Mutations in a minibinder against arsenite methyltransferase

The target was arsenite methyltransferase from the Patescibacteria group.

Target sequence: MSNQVIGLSRPEEILKRIGIRDNAQAADFGCGNGYFSVPLAKIVNQGKVYAVDVVKETLEAVKSKADLEGISNIETIHCNLEVLGSSKLDAHSMDFVLMRNILFQSQKKEEIIKEARRVLKEGGQLVIIEWIASSTLAPKGGWLISQEEARQLAENEGLLFEKELEIDSQHYGLVFRG

Starting binder, 64 residues: GFENLTPEERKEVSNLYDLIEEVLIKFIEKGKYDKAIELVEKVQTLEYSGVNFDILKSILKEVN

Co-folded model of the target and the binder:
């Protein structure tokens, strides 16, 4: 087997390609154990990361990881992003919202995108990162969403498509403006 | 399949995939390509319940 076909990018590399200001107010929607929240917090060291997840135990892992790495600018939010307003973040308050590997978990993708749009500032960035369904590591089953469908959903919610973002061989990336 | 899982179970699966990615990156960076190949093969046979799922979780916790 050609193991050179399995390309994965580190979160730090992906976040640097996005180009996020060091004073940004940033949200990580569906943050999991903090795989992206922690490196994001290092980049926005003059700003703040809101790590949002529906599972409370997962958010405790984020806090523990942040403590181990000496990071003080992460706040965790326990909510169901499929409900508009559930994050309780103010409208138009975020410079940057990340939605990585969250849409494939949900049949209410539009609602998650609506919450992202609600909290995003005009001119702010939304980045969607999702599995390429045909990729070697892609989850089998679920509600995997194509790049074309993800773009359509975001545009239907009023987000302005800016560009495709190179992620790795397993994921596609899309950048939008609020 | 994935569609039959609860929201909490689906999040557990998603978290498992984050861990898989992290471990694969570490194996590749350390030149442990045989370990990386072995992990990819296990992921390709992953079922979200049963013994295979528990075995993979155990392996990933051991490495992490």
């Amino acid at each position: 087997m050609s193991n050179q076909v399995i390309g994965l990018s580190r979160p730090e590399e992906i976040l640097k390609r996005i180009g996020i200001r060091d004073n940004a107010q940033a949200a990580d929607f569906g943050c999991g154990n903090g795989y992206f929240s922690v490196p994001l917090a290092k980049i926005v060291n003059q700003g703040k990361v809101y790590a949002v997840d529906v599972v409370k135990e997962t958010l405790e892992a984020v806090k523990s990881k942040a403590d181990l790495e000496g990071i003080s600018n992460i706040e965790t939010i326990h909510c169901n992003l499929e409900v508009l307003g559930s994050s309780k973040l103010d409208a138009h308050s975020m410079d940057f919202v990340l939605m990585r590997n969250i849409l494939f978990q949900s049949q209410k993708k539009e609602e998650i995108i609506k919450e992202a749009r609600r909290v995003l500032k005009e001119g702010g960035q939304l980045v969607i990162i999702e599995w390429i369904a045909s990729s070697t590591l892609a989850p089998k089953g679920g509600w995997l969403i194509s790049q074309e469908e993800a773009r359509q959903l975001a545009e239907n919610e009023g987000l302005l498509f800016e560009k495709e973002l190179e992620i790795d061989s397993q994921h596609y990336g899309l950048v939008f403006r609020g | 399949g994935f569609e039959n899982l609860t929201p909490e179970e689906r999040k557990e699966v998603s978290n498992l995939y984050d861990l898989i990615e992290e471990v694969l990156i570490k194996f590749i960076e350390k030149g442990k390509y045989d370990k990386a190949i072995e992990l990819v093969e296990k992921v390709q046979t992953l079922e979200y319940s049963g013994v295979n799922f528990d075995i993979l979780k155990s392996i990933l916790k051991e490495v992490n």

All structures and binding changes below were predicted by computation, not measured in the lab.

1. Tried N15A/I25L on the starting binder, the first reference; predicted binding dropped. In the binder's first helix, Asn15 had hydrogen-bonded to target Thr58, which Ala15 only grazed. Leu25 kept the packing of Ile25 against target Leu8 and Arg10. The lost hydrogen bond seemed the likelier cause, though neither mutation was tested alone.

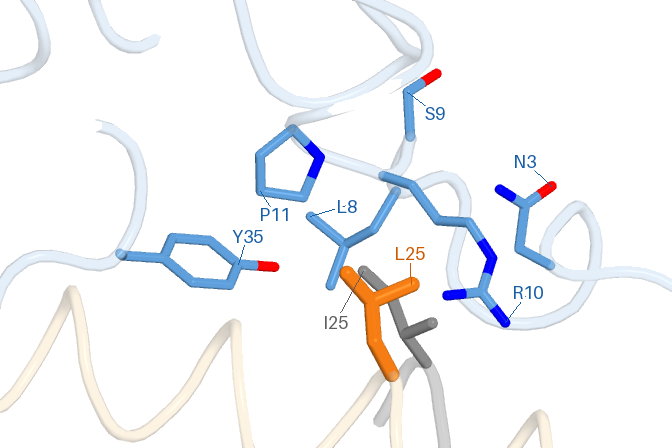
I25L near target Leu8 and Arg10, with the old side chain gray, the new one orange and target residues blue. Only one of the repeated predictions is pictured each time, with dashes for its possible hydrogen bonds; the text follows the consensus of the predictions, so the two can differ.

2. The F2I/S14V mutant was classed as neutral for predicted affinity. In the binder's N-terminal loop, Ile2 kept target Phe104 and Gly141, lost Gln105, Gly142 and Trp143, and gained a backbone hydrogen bond with Lys140. Val14 packed against target Phe104 and Gln105 without serine's hydrogen bond to the latter. Gains and losses may have balanced, and the reference stayed.

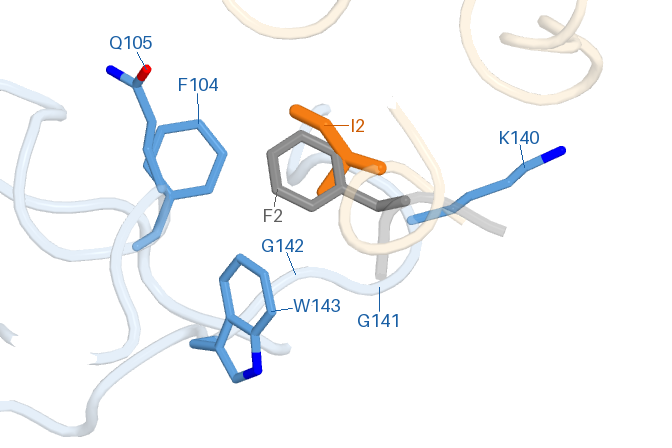
F2I beside target Phe104, Lys140, Gly141 and Trp143.

3. With F2L/K11Q, the complex was expected to form more readily. Leu2 touched fewer residues than Phe2 but still lay against target Phe104, Gly141 and Gly142. In the first helix, Lys11 had formed a salt bridge with target Asp53 and a hydrogen bond to the Gly30 backbone. Gln11 instead hydrogen-bonded to Asp53 and Gln105, and added packing on Val54. An amide, able to both donate and accept hydrogen bonds, may have suited this site, but the two mutations were not separated. This design became the reference.

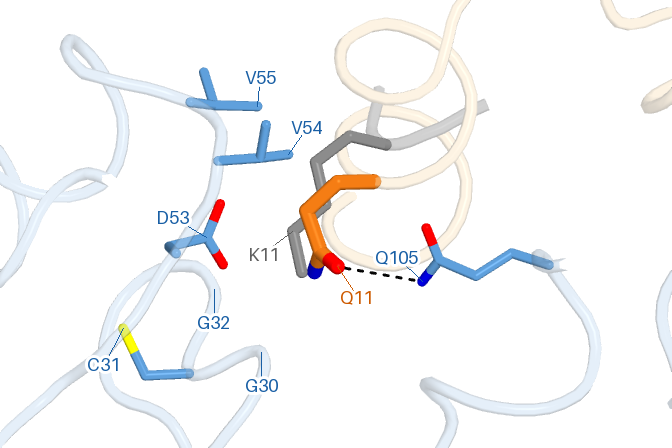
K11Q among target Asp53, Val54, Val55 and Gln105.

4. Tried I25V; modelled binding held steady. The shorter side chain kept target Leu8 and lost its packing on target Arg10, suggesting that the latter contact was dispensable. The mutation was not kept.

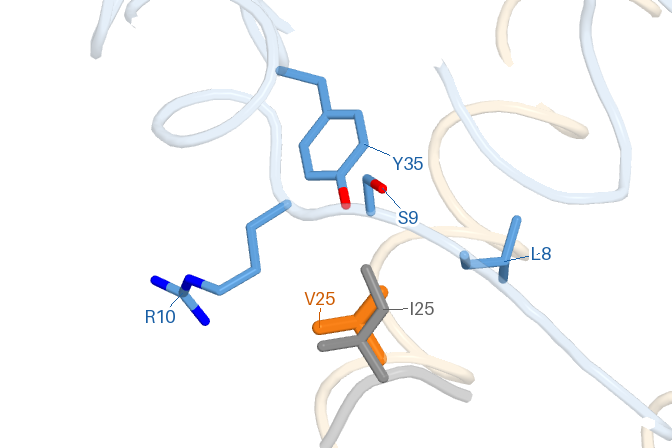
I25V next to target Leu8 and Arg10.

5. E22Q was classed as affinity-neutral in the prediction. Gln22, in the first helix, rested against target Tyr35 as Glu22 had, so the charge appeared unnecessary. The reference was unchanged.

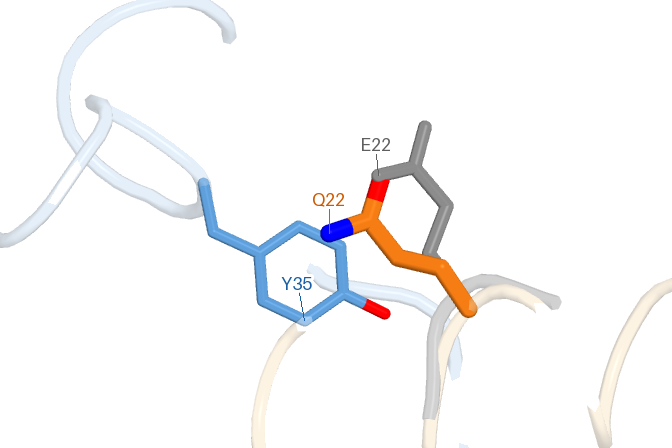
E22Q beside target Tyr35.

6. After E21P/I37F, the complex was predicted to form far less readily. Pro21 still touched target Leu8 but lost the salt bridge from Glu21 to target Arg100. Position 37, in the second helix, made no consistent target contact before or after. Proline lacks the backbone NH that a helix needs and probably strained the first helix, although an effect of Phe37 on the fold could not be excluded.

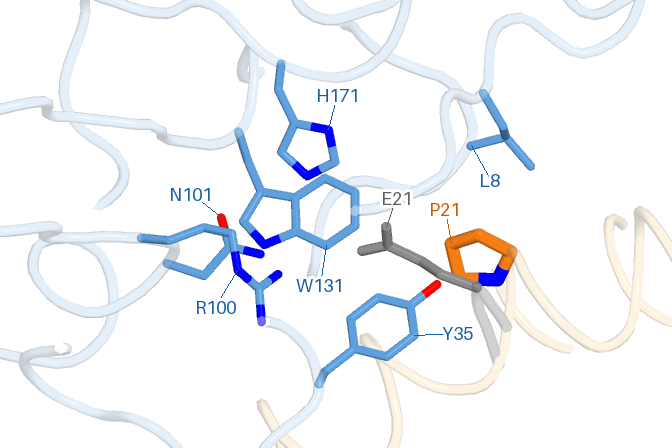
E21P near target Leu8, Arg100 and Trp131.

7. Tried E21Q/I28V; computed binding stayed level, and neither mutation was kept. Gln21 retained target Leu8 while giving up both the Arg100 salt bridge and the like-charge approach to Asp168. Val28, late in the first helix, packed against target Ile6, which Ile28 had only brushed. Unless Val28 compensated, the salt bridge was worth little overall, and its loss alone would not explain design 6.

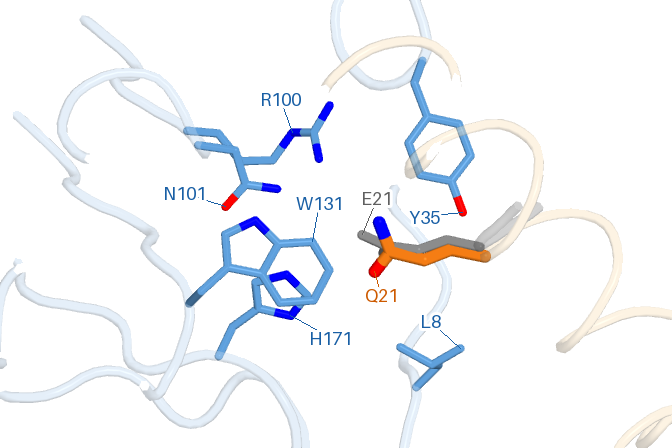
E21Q near target Leu8, Arg100 and His171.

8. The R10L mutant fell in the neutral class for predicted affinity and was set aside. Leu10 lay against target Gln105 and Trp143, as the binder's Arg10 had. Nonpolar packing, which either long side chain could supply, seemed sufficient at this first-helix position.

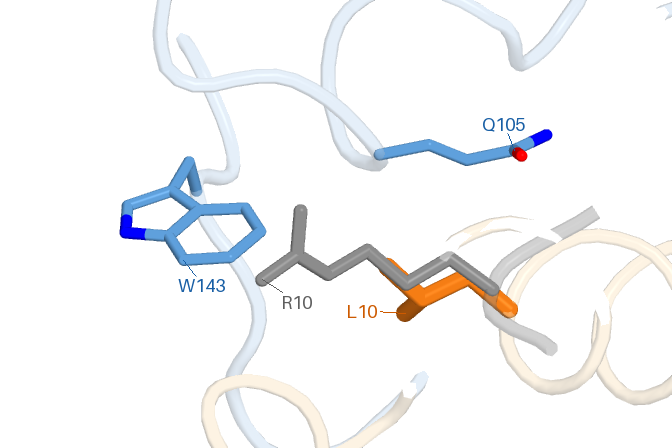
R10L against target Gln105 and Trp143.

9. With E8Y, the complex was expected to form about as readily. Glu8, early in the first helix, had touched target Val54 and Val55, whereas Tyr8 touched only Val55. The ring brought no evident advantage, and Glu8 stayed.

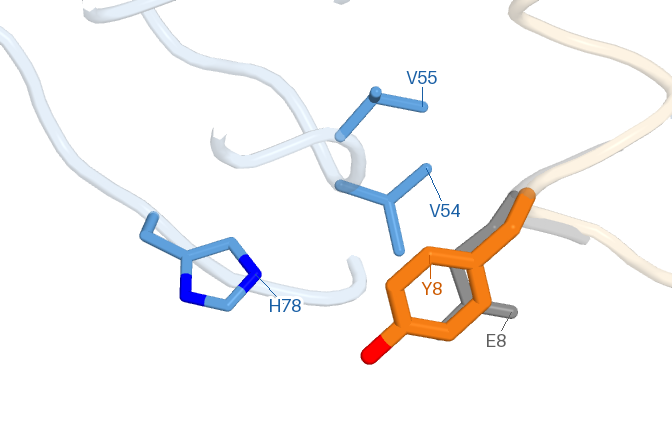
E8Y near target Val54 and Val55.

10. Tried E3K/R10T; binding fell in the prediction. Glu3, in the N-terminal loop, had packed against target Trp143, but Lys3 made no lasting contact. Thr10 kept target Gln105 and also lost Trp143. Since the tolerated Leu10 had still reached that tryptophan, losing both contacts with it was a plausible cause. The charge reversal at position 3 may also have mattered.

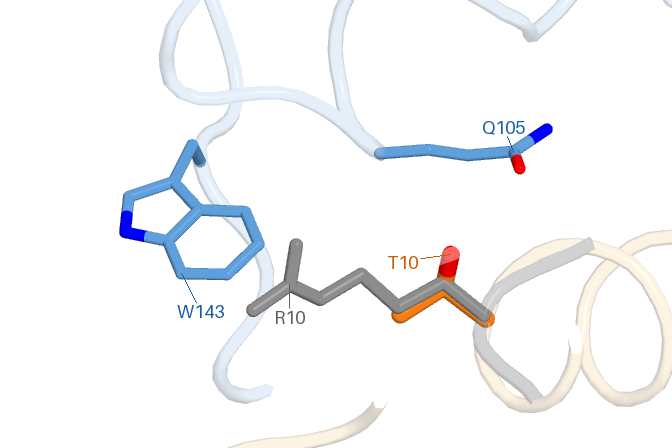
R10T beside target Gln105 and Trp143.

11. E22L was classed as leaving predicted affinity about the same. Leu22 barely reached target Tyr35, against which Glu22 had packed. Together with E22Q, this suggested that position 22 contributed little. The reference stood.

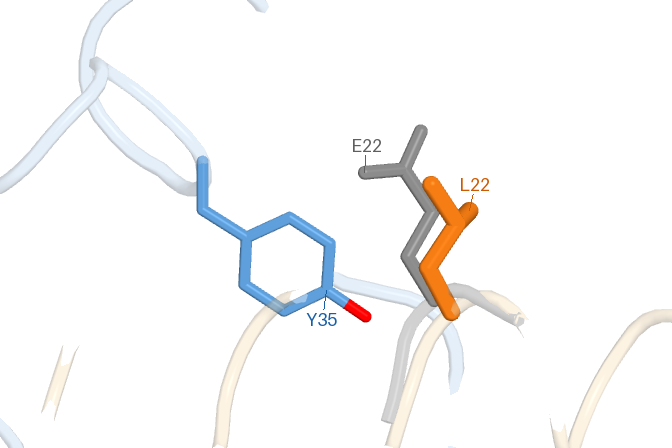
E22L near target Tyr35.

12. After Y48I, the modelled complex formed about as readily. Tyr48, in a loop after the second helix, had hydrogen-bonded to the backbone of target Lys140. Ile48 bonded to that backbone through its own, and packed along target Pro139, Lys140 and Gly141. One way of holding this loop apparently substituted for the other, and Tyr48 was retained.

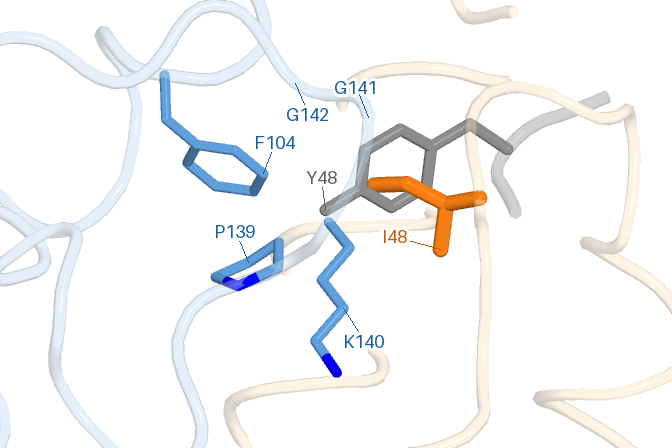
Y48I along target Pro139, Lys140 and Gly141, with the old binder laid onto the new pose.

13. Tried L2E/E8W; predicted binding declined. Glu2 lost leucine's packing on target Phe104, Gly141 and Gly142, and only skimmed Trp143. Trp8 kept target Val54 and Val55 and added a hydrogen bond to the Val54 backbone. As an aromatic residue at position 8 had been tolerated in design 9, the likelier cause was a charge replacing the hydrophobic side chain beside Phe104.

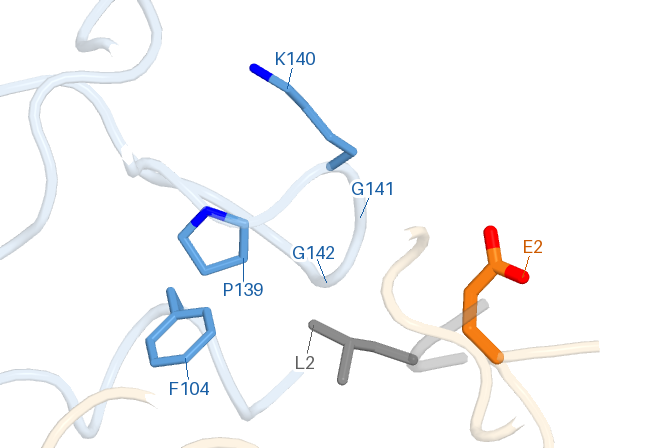
L2E near target Phe104, Gly141 and Gly142.

14. The S14A mutant was classed as affinity-enhancing in the prediction. Ala14 kept the packing on target Phe104 but gave up the hydrogen bond from Ser14 to the target's Asn101 backbone. Elsewhere, binder Leu2 gained a backbone hydrogen bond with target Gly141, and binder Arg10 a salt bridge with target Glu82, though that bridge had also appeared in designs that did not improve. Alanine favors helices and leaves no hydroxyl to bury, which may have outweighed the lost bond. This design became the reference.

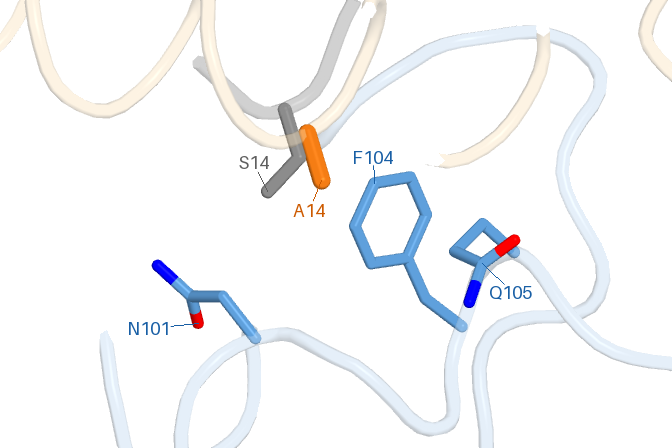
S14A among target Asn101, Phe104 and Gln105.

15. With Y17V/E22L, the complex was expected to form much less readily. Tyr17, in the middle of the first helix, had spanned target Trp131 and Pro139, while Val17 reached only Trp131. Leu22 packed against target Tyr35 as Glu22 had. Binder Tyr48 also lost its hydrogen bond to target Lys140. Because E22L alone had been neutral on the previous reference, removal of the tyrosine ring was the probable cause.

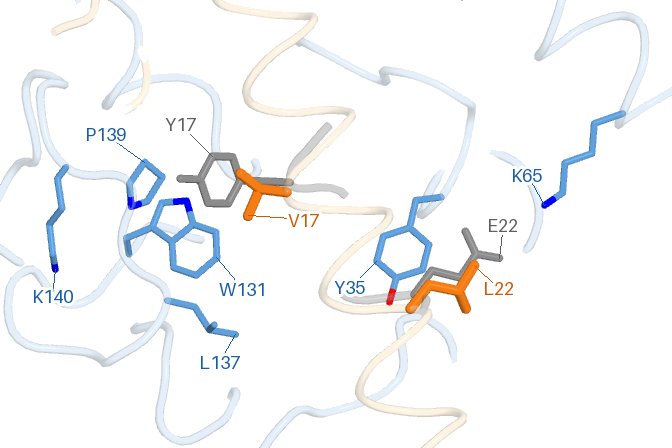
Y17V/E22L with target Tyr35, Trp131 and Pro139.

The best binder was design 14, carrying F2L/K11Q/S14A. Its interface was modelled with confidence, and its predicted binding was far better than that of the starting binder.

Final sequence: GLENLTPEERQEVANLYDLIEEVLIKFIEKGKYDKAIELVEKVQTLEYSGVNFDILKSILKEVN

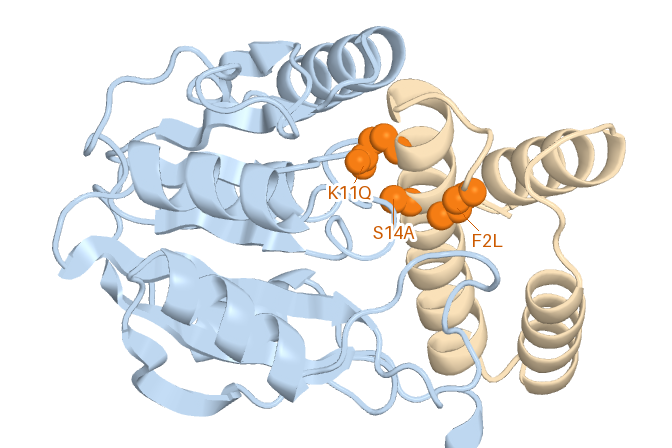
The final complex, with the target pale blue, the binder pale orange and the side chains that differ from the start as orange spheres.

Overall, the predictions favored a binder whose first helix and N-terminal loop carried most of the interface. The clearest preference was for alanine over serine at position 14, against target Phe104. Paired mutations pointed to a hydrophobic residue such as Leu2 beside that same ring, Gln11 between target Asp53 and Gln105, Asn15 bonded to target Thr58, and a large aromatic Tyr17 across target Trp131 and Pro139. They also favored contact with target Trp143, supplied by Glu3 and a long side chain at position 10.

Binder Asp18, paired with target Arg100, and binder Leu24, Val40 and Val43, around target Leu137, were part of the final interface but were never varied. Positions 8, 22, 25 and 48 each tolerated a substitution. The predictions argued, always from double mutants, against proline at position 21, a negative charge at position 2, and shorter side chains that abandoned target Thr58, Pro139 or Trp143.